# Interface mutations in a minibinder against a Burkholderiales transmembrane protein

The target is a transmembrane protein from Burkholderiales, possibly a single domain of it: MSLRPVVCAWVAGLSALAAACAPSLDWREVRPDEAGLMMLMPCKPEQRTRQLVLVGRPVQMRVLGCTADGTTWGLSTADLADPALVGPALAELRAARRLNLDGTETAVKAAQVGGMTPQAQAVRFSLAGKLPDGTSLTDQSLLFAHGTRVFHAAALGGKPSAQELETFFDGLKLQK

The starting binder has 64 residues: MKERVKELIKEREENKDSSPIEHVHLFLIAGLVGREELALYAKFLKEQEKDPNYKEAFLKELDS

Backbone model:
């Protein structure tokens, strides 16, 4: 195996290794309908709408997600139509994730998303948790709001790199 | 709770493009809050992998 054409041929000399490590993460822009959000996804997302109860009310939760290399990258979002419910809804989504994973939050800090509505409950955190079968699972979450719409962006499971996490979370931008 | 797990089983059967673990992750991303529901669903997926006919026994046990 020769690495002679090193600068151009790093690519060529490592083609077999690069093929084994072939980029499974093909970051693309995704704009969930009527959410006013642009996001980067490392794979083609599937979208679903599910009805669930949030802040004591039925809501239509739009869910986008895709899995690459054992990490599921996703977003859920719902319009609460009532600004008074936004803070409580963000708090409920945070608590629900912690309870579902029976986990401990770490690295808690204020959310920073370009264009977000200022909201005390907007938060970024890591969660060290477990599936019910005891399998360990890390959740990286970002909860934020725009108007009366709440958003929960997450990277679940796998071992995403710091750069992948930065691409995903810092790539979230709200449109005016 | 029992009805939500039944709905998830139907959804999985209609969308077998994803792996079982991917479907569990998407369930979590959807903001579903039932840890017991998650446990029952995960148990179903694991047992069905061993025995494709497990569904009927599981649904019967769930209704009891």

The site combines a strand surface, including target Val63, Gly65, Thr72 and Leu156, with a helical segment bearing Arg97, Asn100 and Leu101. Target Glu46, Arg48 and Arg50 supply a charged patch. The binder lays its second helix against the strands, while the following loop and third helix reach Asn100 and Pro132. All binder residues discussed are numbered below 40; higher numbers belong to the target.

Structures and outcomes alike are computed, not measured, with each effect judged by comparing modelled interfaces. Every variant is made from, and compared with, the incumbent, the best design so far.

## p.Leu28Trp

Binder Leu28, in the second helix, rests against target Leu101 and makes a backbone hydrogen bond to Arg97. With tryptophan here, predicted affinity decreases. The model cannot place the binder reliably, perhaps because the indole ring is too large for the space.

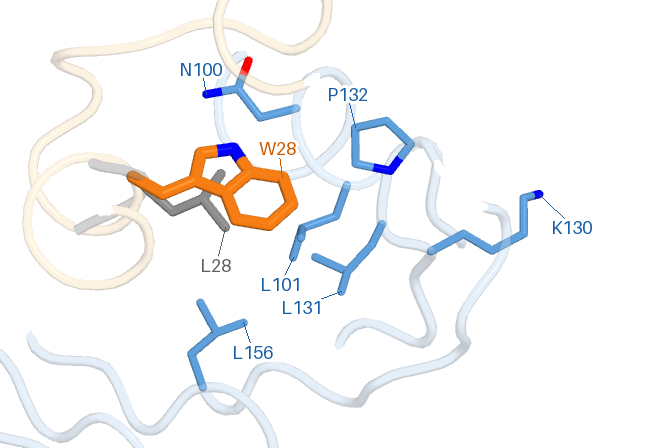
Close-up of p.Leu28Trp, with the old side chain gray, the new one orange, and target residues including Leu101 and Leu156 blue. Only one of the repeated predictions is pictured each time, with dashes for its possible hydrogen bonds; only those that persist from model to model count as bonds in the text.

## p.Gly31Pro and p.Arg35Lys

Loop residue Gly31 grazes target Leu52, while Arg35, in the third helix, hydrogen-bonds to the backbones of Asn100 and Lys130 and leans on Pro132. The double mutant is less likely to bind, by the model. No dependable pose emerges. Proline may restrict the loop, or lysine may fail to reproduce arginine's spread of hydrogen bonds.

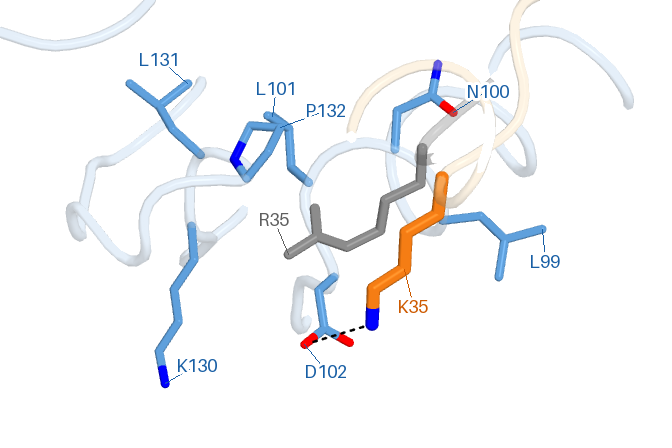
The p.Arg35Lys mutation beside target Asn100, Lys130 and Pro132.

## p.Leu28Ile

Leu28, the neighbour of target Leu101, is exchanged for its isomer. Predicted affinity increases, and this variant becomes the incumbent. Ile28 keeps the backbone bond to Arg97 and nestles against Arg97, Leu101 and Leu156; binder Gly31 and Leu32 also gain contacts. Branching nearer the backbone seems to fit this recess better without adding volume.

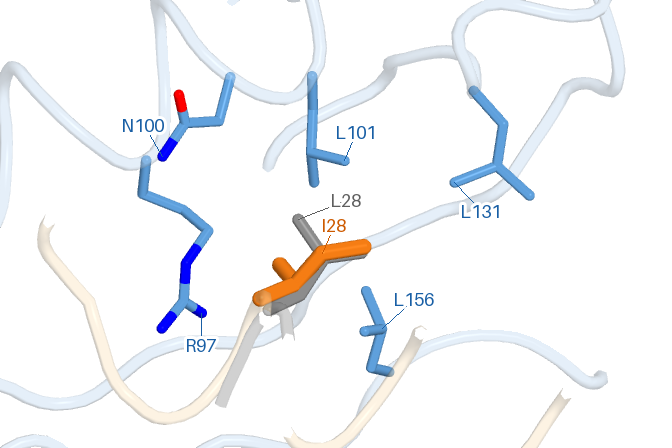
The p.Leu28Ile mutation among target Arg97, Leu101 and Leu156.

## p.Ile28Phe and p.Ile29Ser

Ile28 occupies that recess, and Ile29 covers target Thr72, Gly74, Leu75 and Leu156. Replacing both brings a sharp decrease in predicted affinity. The binder's placement becomes uncertain. Crowding by phenylalanine and loss of hydrophobic surface with serine are both plausible causes.

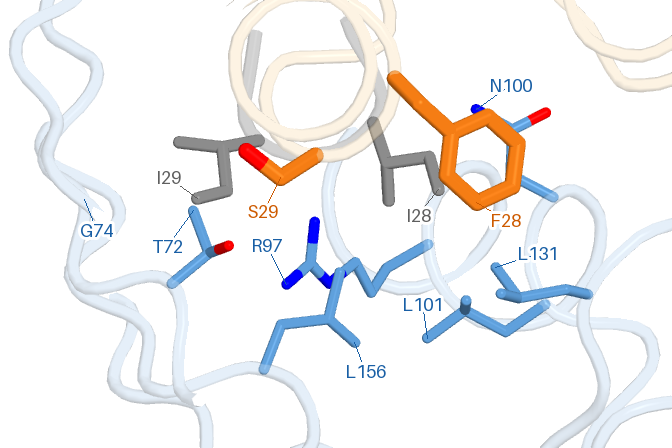
Mutations p.Ile28Phe and p.Ile29Ser near target Thr72, Gly74, Leu101 and Leu156.

## p.Leu26Trp

Leu26, in the second helix, lies over target Gly65. By the model, the tryptophan variant is less likely to bind. Its ring spreads across Glu46, Arg48, Val63, Leu64 and Gly65, but backbone hydrogen bonds from Ile29 to Ser76 and from Gly31 to Asn100 disappear. Accommodating the ring in this sequence may unsettle the helix.

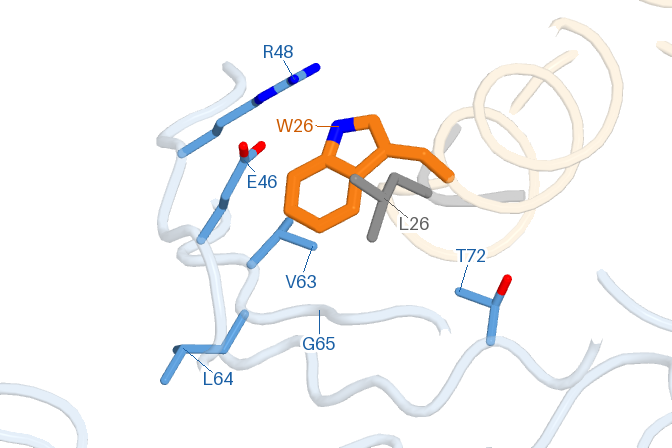
The p.Leu26Trp mutation with target Glu46, Arg48, Val63 and Gly65.

## p.Ser18Glu and p.Ile28Met

Ser18, in the loop before the second helix, has no lasting target partner; Ile28 touches Arg97, Leu101 and Leu156. Predicted affinity decreases for the pair. Without a reliable pose, explanations are tentative: flexible methionine may fill the recess poorly, or glutamate may repel target Glu46.

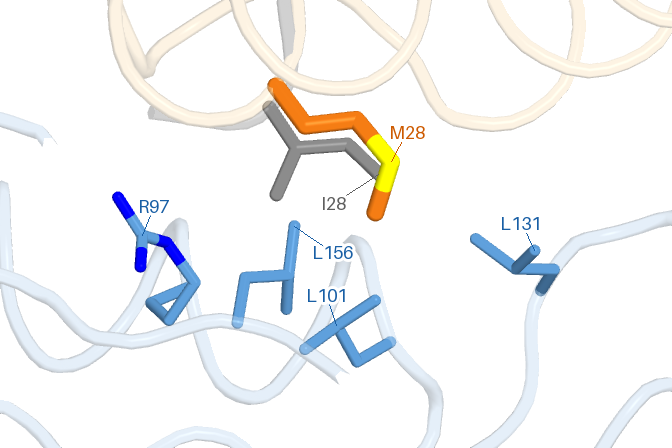
The p.Ile28Met mutation near target Arg97, Leu101, Leu131 and Leu156.

## p.Ser18Lys

The unengaged Ser18 now takes a positive charge. Predicted affinity is essentially unchanged, so the incumbent stays. Lys18 forms a salt bridge with target Glu46, while Gly31 and Arg35 each give up a contact with Asn100. An exposed ion pair may earn little, since water already solvates both partners.

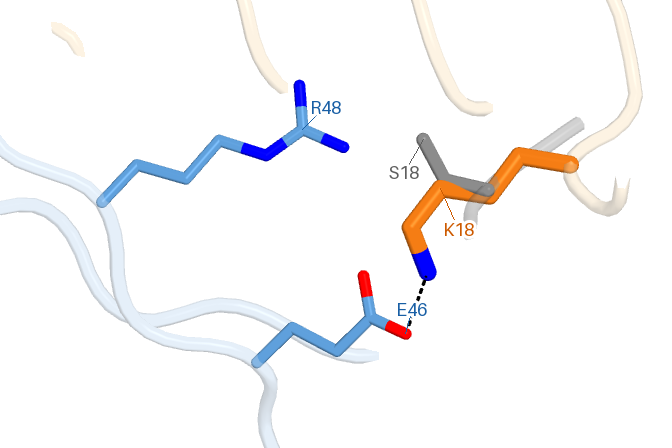
The p.Ser18Lys mutation beside target Glu46 and Arg48.

## p.Glu11Lys and p.Phe27Ile

Glu11, in the first helix, forms a salt bridge with target Arg50, which Phe27, in the second, only brushes. Predicted affinity holds about level, and neither mutation is kept. Neither new residue engages the target steadily, and Leu32 trades Leu54 and Glu92 for Arg50. The bridge appears dispensable here.

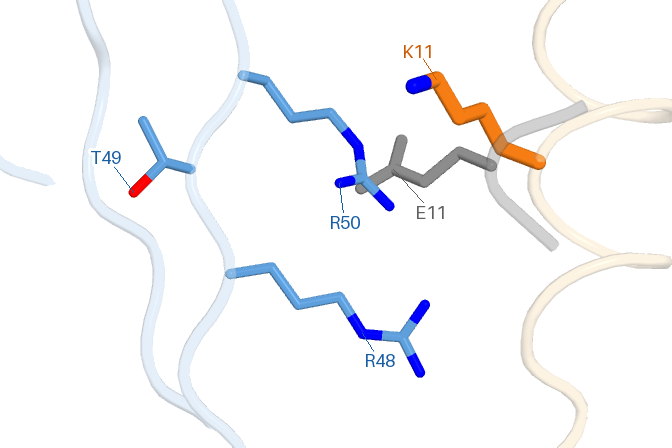
The p.Glu11Lys mutation with target Arg48, Thr49 and Arg50.

## p.Leu26Trp and p.Phe27Ala

Leu26, over target Gly65, grows while Phe27, at the edge of Arg50, shrinks. This variant is more likely to bind, by the model, and both mutations join Ile28 in the incumbent. Trp26 covers the same residues as before, Ile29 shifts from Gly74 to Val63, and Glu11 and Asn15 meet Arg48. Because tryptophan alone is unfavorable, its smaller neighbour probably lets the helix settle. Alanine alone is untested.

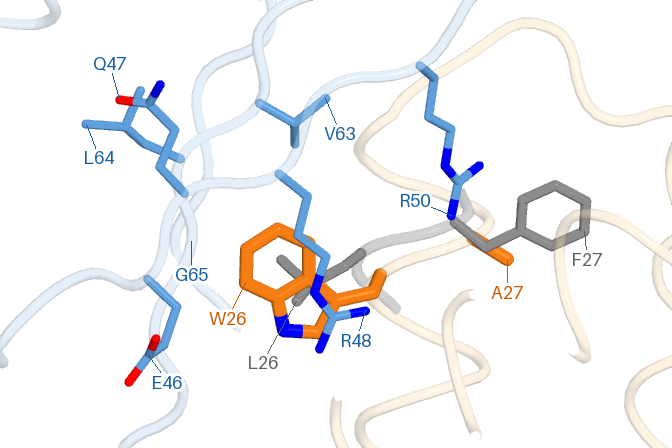
Mutations p.Leu26Trp and p.Phe27Ala near target Arg48, Arg50, Val63 and Gly65.

## p.Trp26Tyr and p.Leu38Asn

Trp26 spans the strands around target Gly65, and Leu38, in the third helix, rests on Pro132. Together the substitutions decrease predicted affinity greatly. Tyr26 misses Glu46 and Leu64, and Asn38 exchanges Pro132 for a hydrogen bond to Asn100. Reduced nonpolar coverage at either position could be responsible.

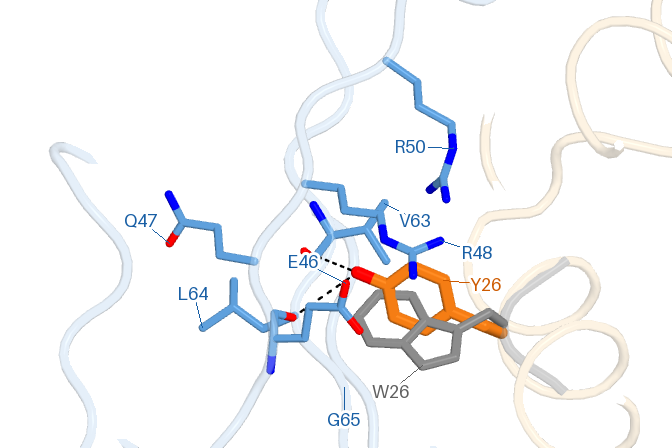
The p.Trp26Tyr mutation with target Glu46, Arg48, Val63 and Gly65.

## p.Ile28Leu

Ile28, against target Arg97, Leu101 and Leu156, reverts to leucine. Predicted affinity decreases. Leu28 keeps the backbone bond but leans on Asn100 and Leu101, and both it and Ile29 lose Leu156. Isoleucine is thus preferred in two backgrounds, probably for its shape.

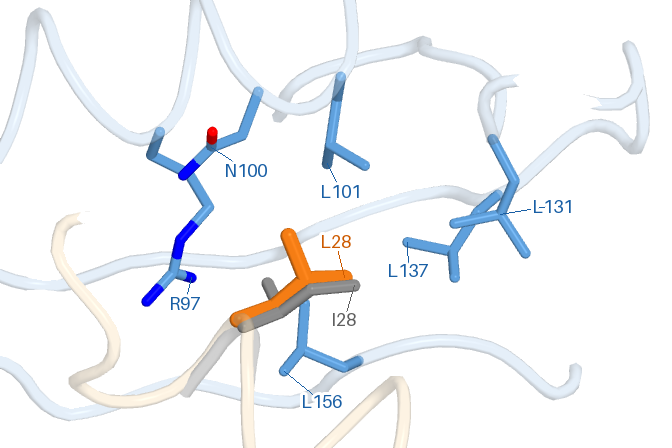
The p.Ile28Leu mutation among target Arg97, Asn100, Leu101 and Leu156.

## p.Arg4Leu and p.His25Arg

Arg4, in the first helix, skims target Leu52; His25, in the second, hydrogen-bonds to Thr72 and touches Leu156. The model finds this variant far less likely to bind. Leu4 remains peripheral, while Arg25 bonds to the backbones of Gly70 and Leu156 instead of to Thr72. Losing the histidine's bond is a plausible cause, though not an isolated one.

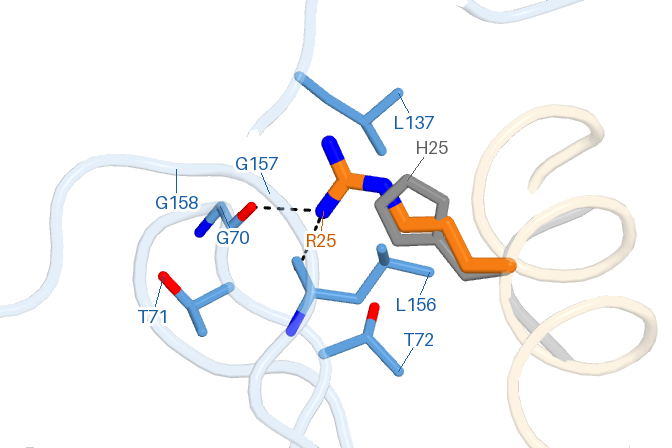
The p.His25Arg mutation near target Gly70, Thr72 and Leu156.

## p.Val33Gln

Loop residue Val33 makes a backbone hydrogen bond to target Asn100. Glutamine here decreases predicted affinity. That bond survives and Arg35 gains another to Asn100, so the contacts leave the result unexplained.

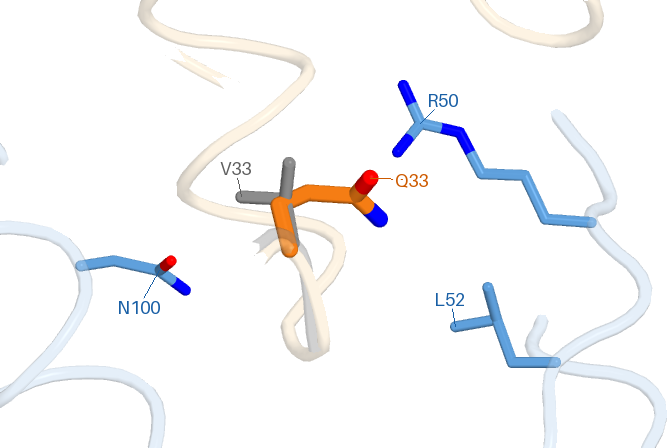
The p.Val33Gln mutation with target Arg50, Leu52 and Asn100.

## p.Ser18Lys and p.Leu32Gly

Ser18 now just reaches target Arg48, and loop residue Leu32 lies against Leu52, Leu54 and Leu93. Predicted affinity increases, and both mutations are carried forward. Lys18 pairs with Glu46, Gly32 surrenders the leucine's packing, and Arg4 engages Arg50 and the Gln51 backbone. Since Lys18 alone is neutral in an earlier background, glycine may help by relaxing the loop, or the two may cooperate.

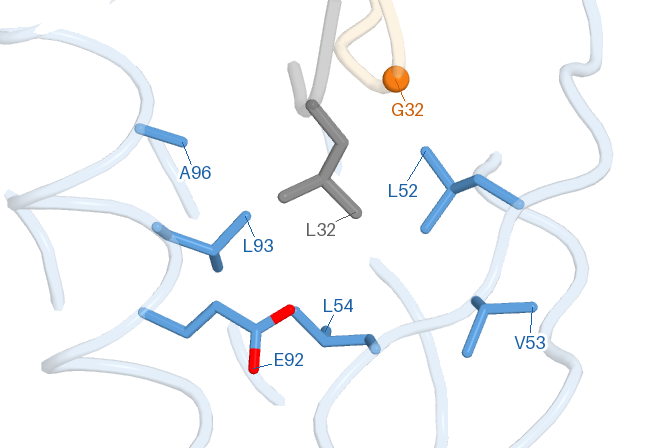
The p.Leu32Gly mutation beside target Leu52, Leu54 and Leu93.

## p.Gly31Asn

Gly31 now has a backbone hydrogen bond to target Arg50. With asparagine, predicted affinity scarcely moves, and the incumbent stands. Asn31 retains that bond and adds others to Ser76, Arg97 and His152, which may only repay the cost of stripping water from the amide.

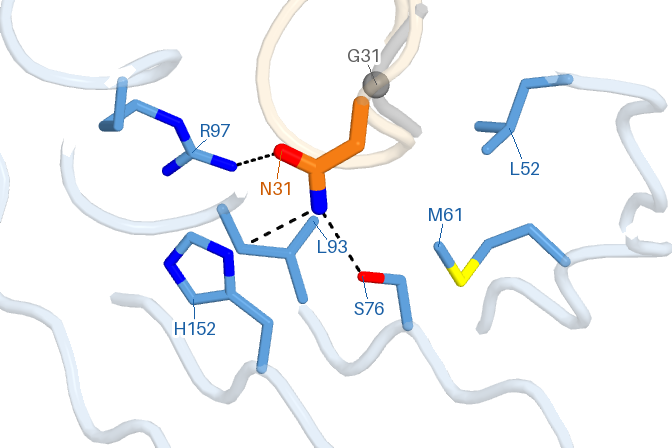
The p.Gly31Asn mutation among target Ser76, Arg97 and His152.

## p.His25Leu and p.Trp26Gln

His25 bonds to target Thr72, and Trp26 covers the patch around Gly65. A large decrease in predicted affinity follows their replacement. Leu25 still touches Thr72 but cannot hydrogen-bond through its side chain, and Gln26 makes only glancing contacts. Either loss, or both, may matter.

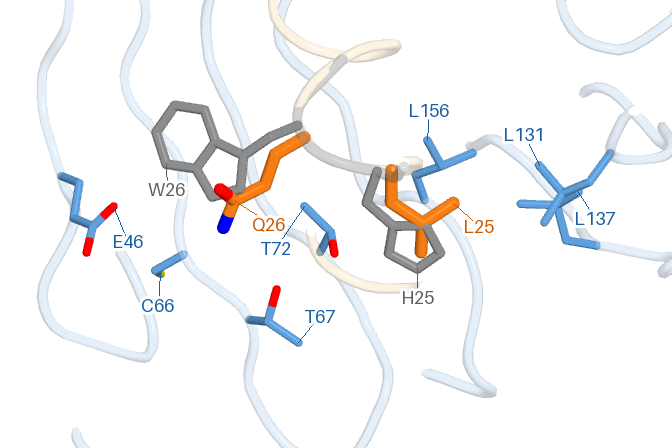
Mutations p.His25Leu and p.Trp26Gln near target Glu46, Thr72, Leu131 and Leu156.

## p.Arg4Leu and p.Gly34Ile

Arg4 lies against target Arg50, despite their like charges, and bonds to the Gln51 backbone; loop residue Gly34 hardly meets Asn100. By the model, the variant is less likely to bind. Leu4 disengages, and Ile34 adds no real packing. The cost may lie in arginine's lost contacts or in a stiffer loop.

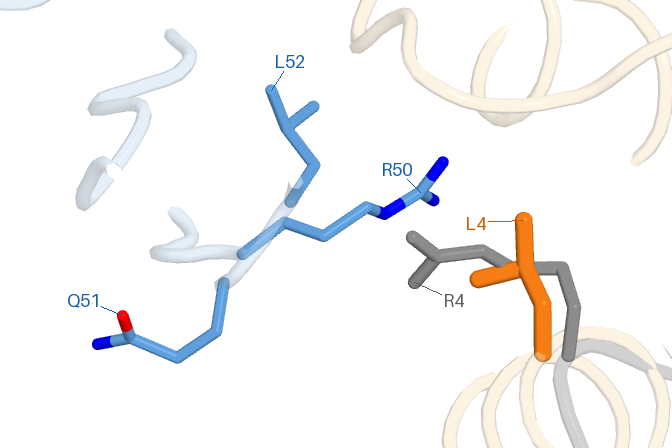
The p.Arg4Leu mutation with target Arg50, Gln51 and Leu52.

## The design with p.Ser18Lys, p.Leu26Trp, p.Phe27Ala, p.Leu28Ile and p.Leu32Gly

The best design overall has a confidently modelled interface and far higher predicted affinity than the start: MKERVKELIKEREENKDKSPIEHVHWAIIAGGVGREELALYAKFLKEQEKDPNYKEAFLKELDS

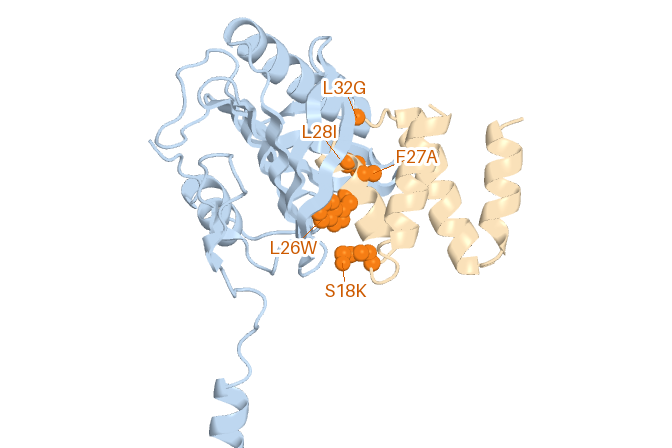
The whole final complex, with the target pale blue, the binder pale orange, and side chains that differ from the start as orange spheres.

## What the target wants

The predictions favor an interface carried by the binder's second helix. His25 supplies a hydrogen bond to target Thr72, Ile28 fits among Arg97, Leu101 and Leu156, and Ile29 provides hydrophobic cover for Val63 and Leu156. A broad tryptophan ring at position 26 suits the surface around Gly65 when alanine replaces phenylalanine beside it.

Around this core, the favored design combines Lys18, opposite target Glu46, with Gly32. It keeps Val33, uses Arg35 to bond to the target backbone, and rests Leu38 on Pro132. Evidence for positions 25, 29, 32, 35 and 38 comes only from paired mutations.

The predictions argue against leucine or bulkier residues at 28, glutamine at 33, and combinations that remove His25 or put more polar side chains at 26, 29 or 38. Extra salt bridges and hydrogen bonds do not by themselves ensure higher predicted affinity.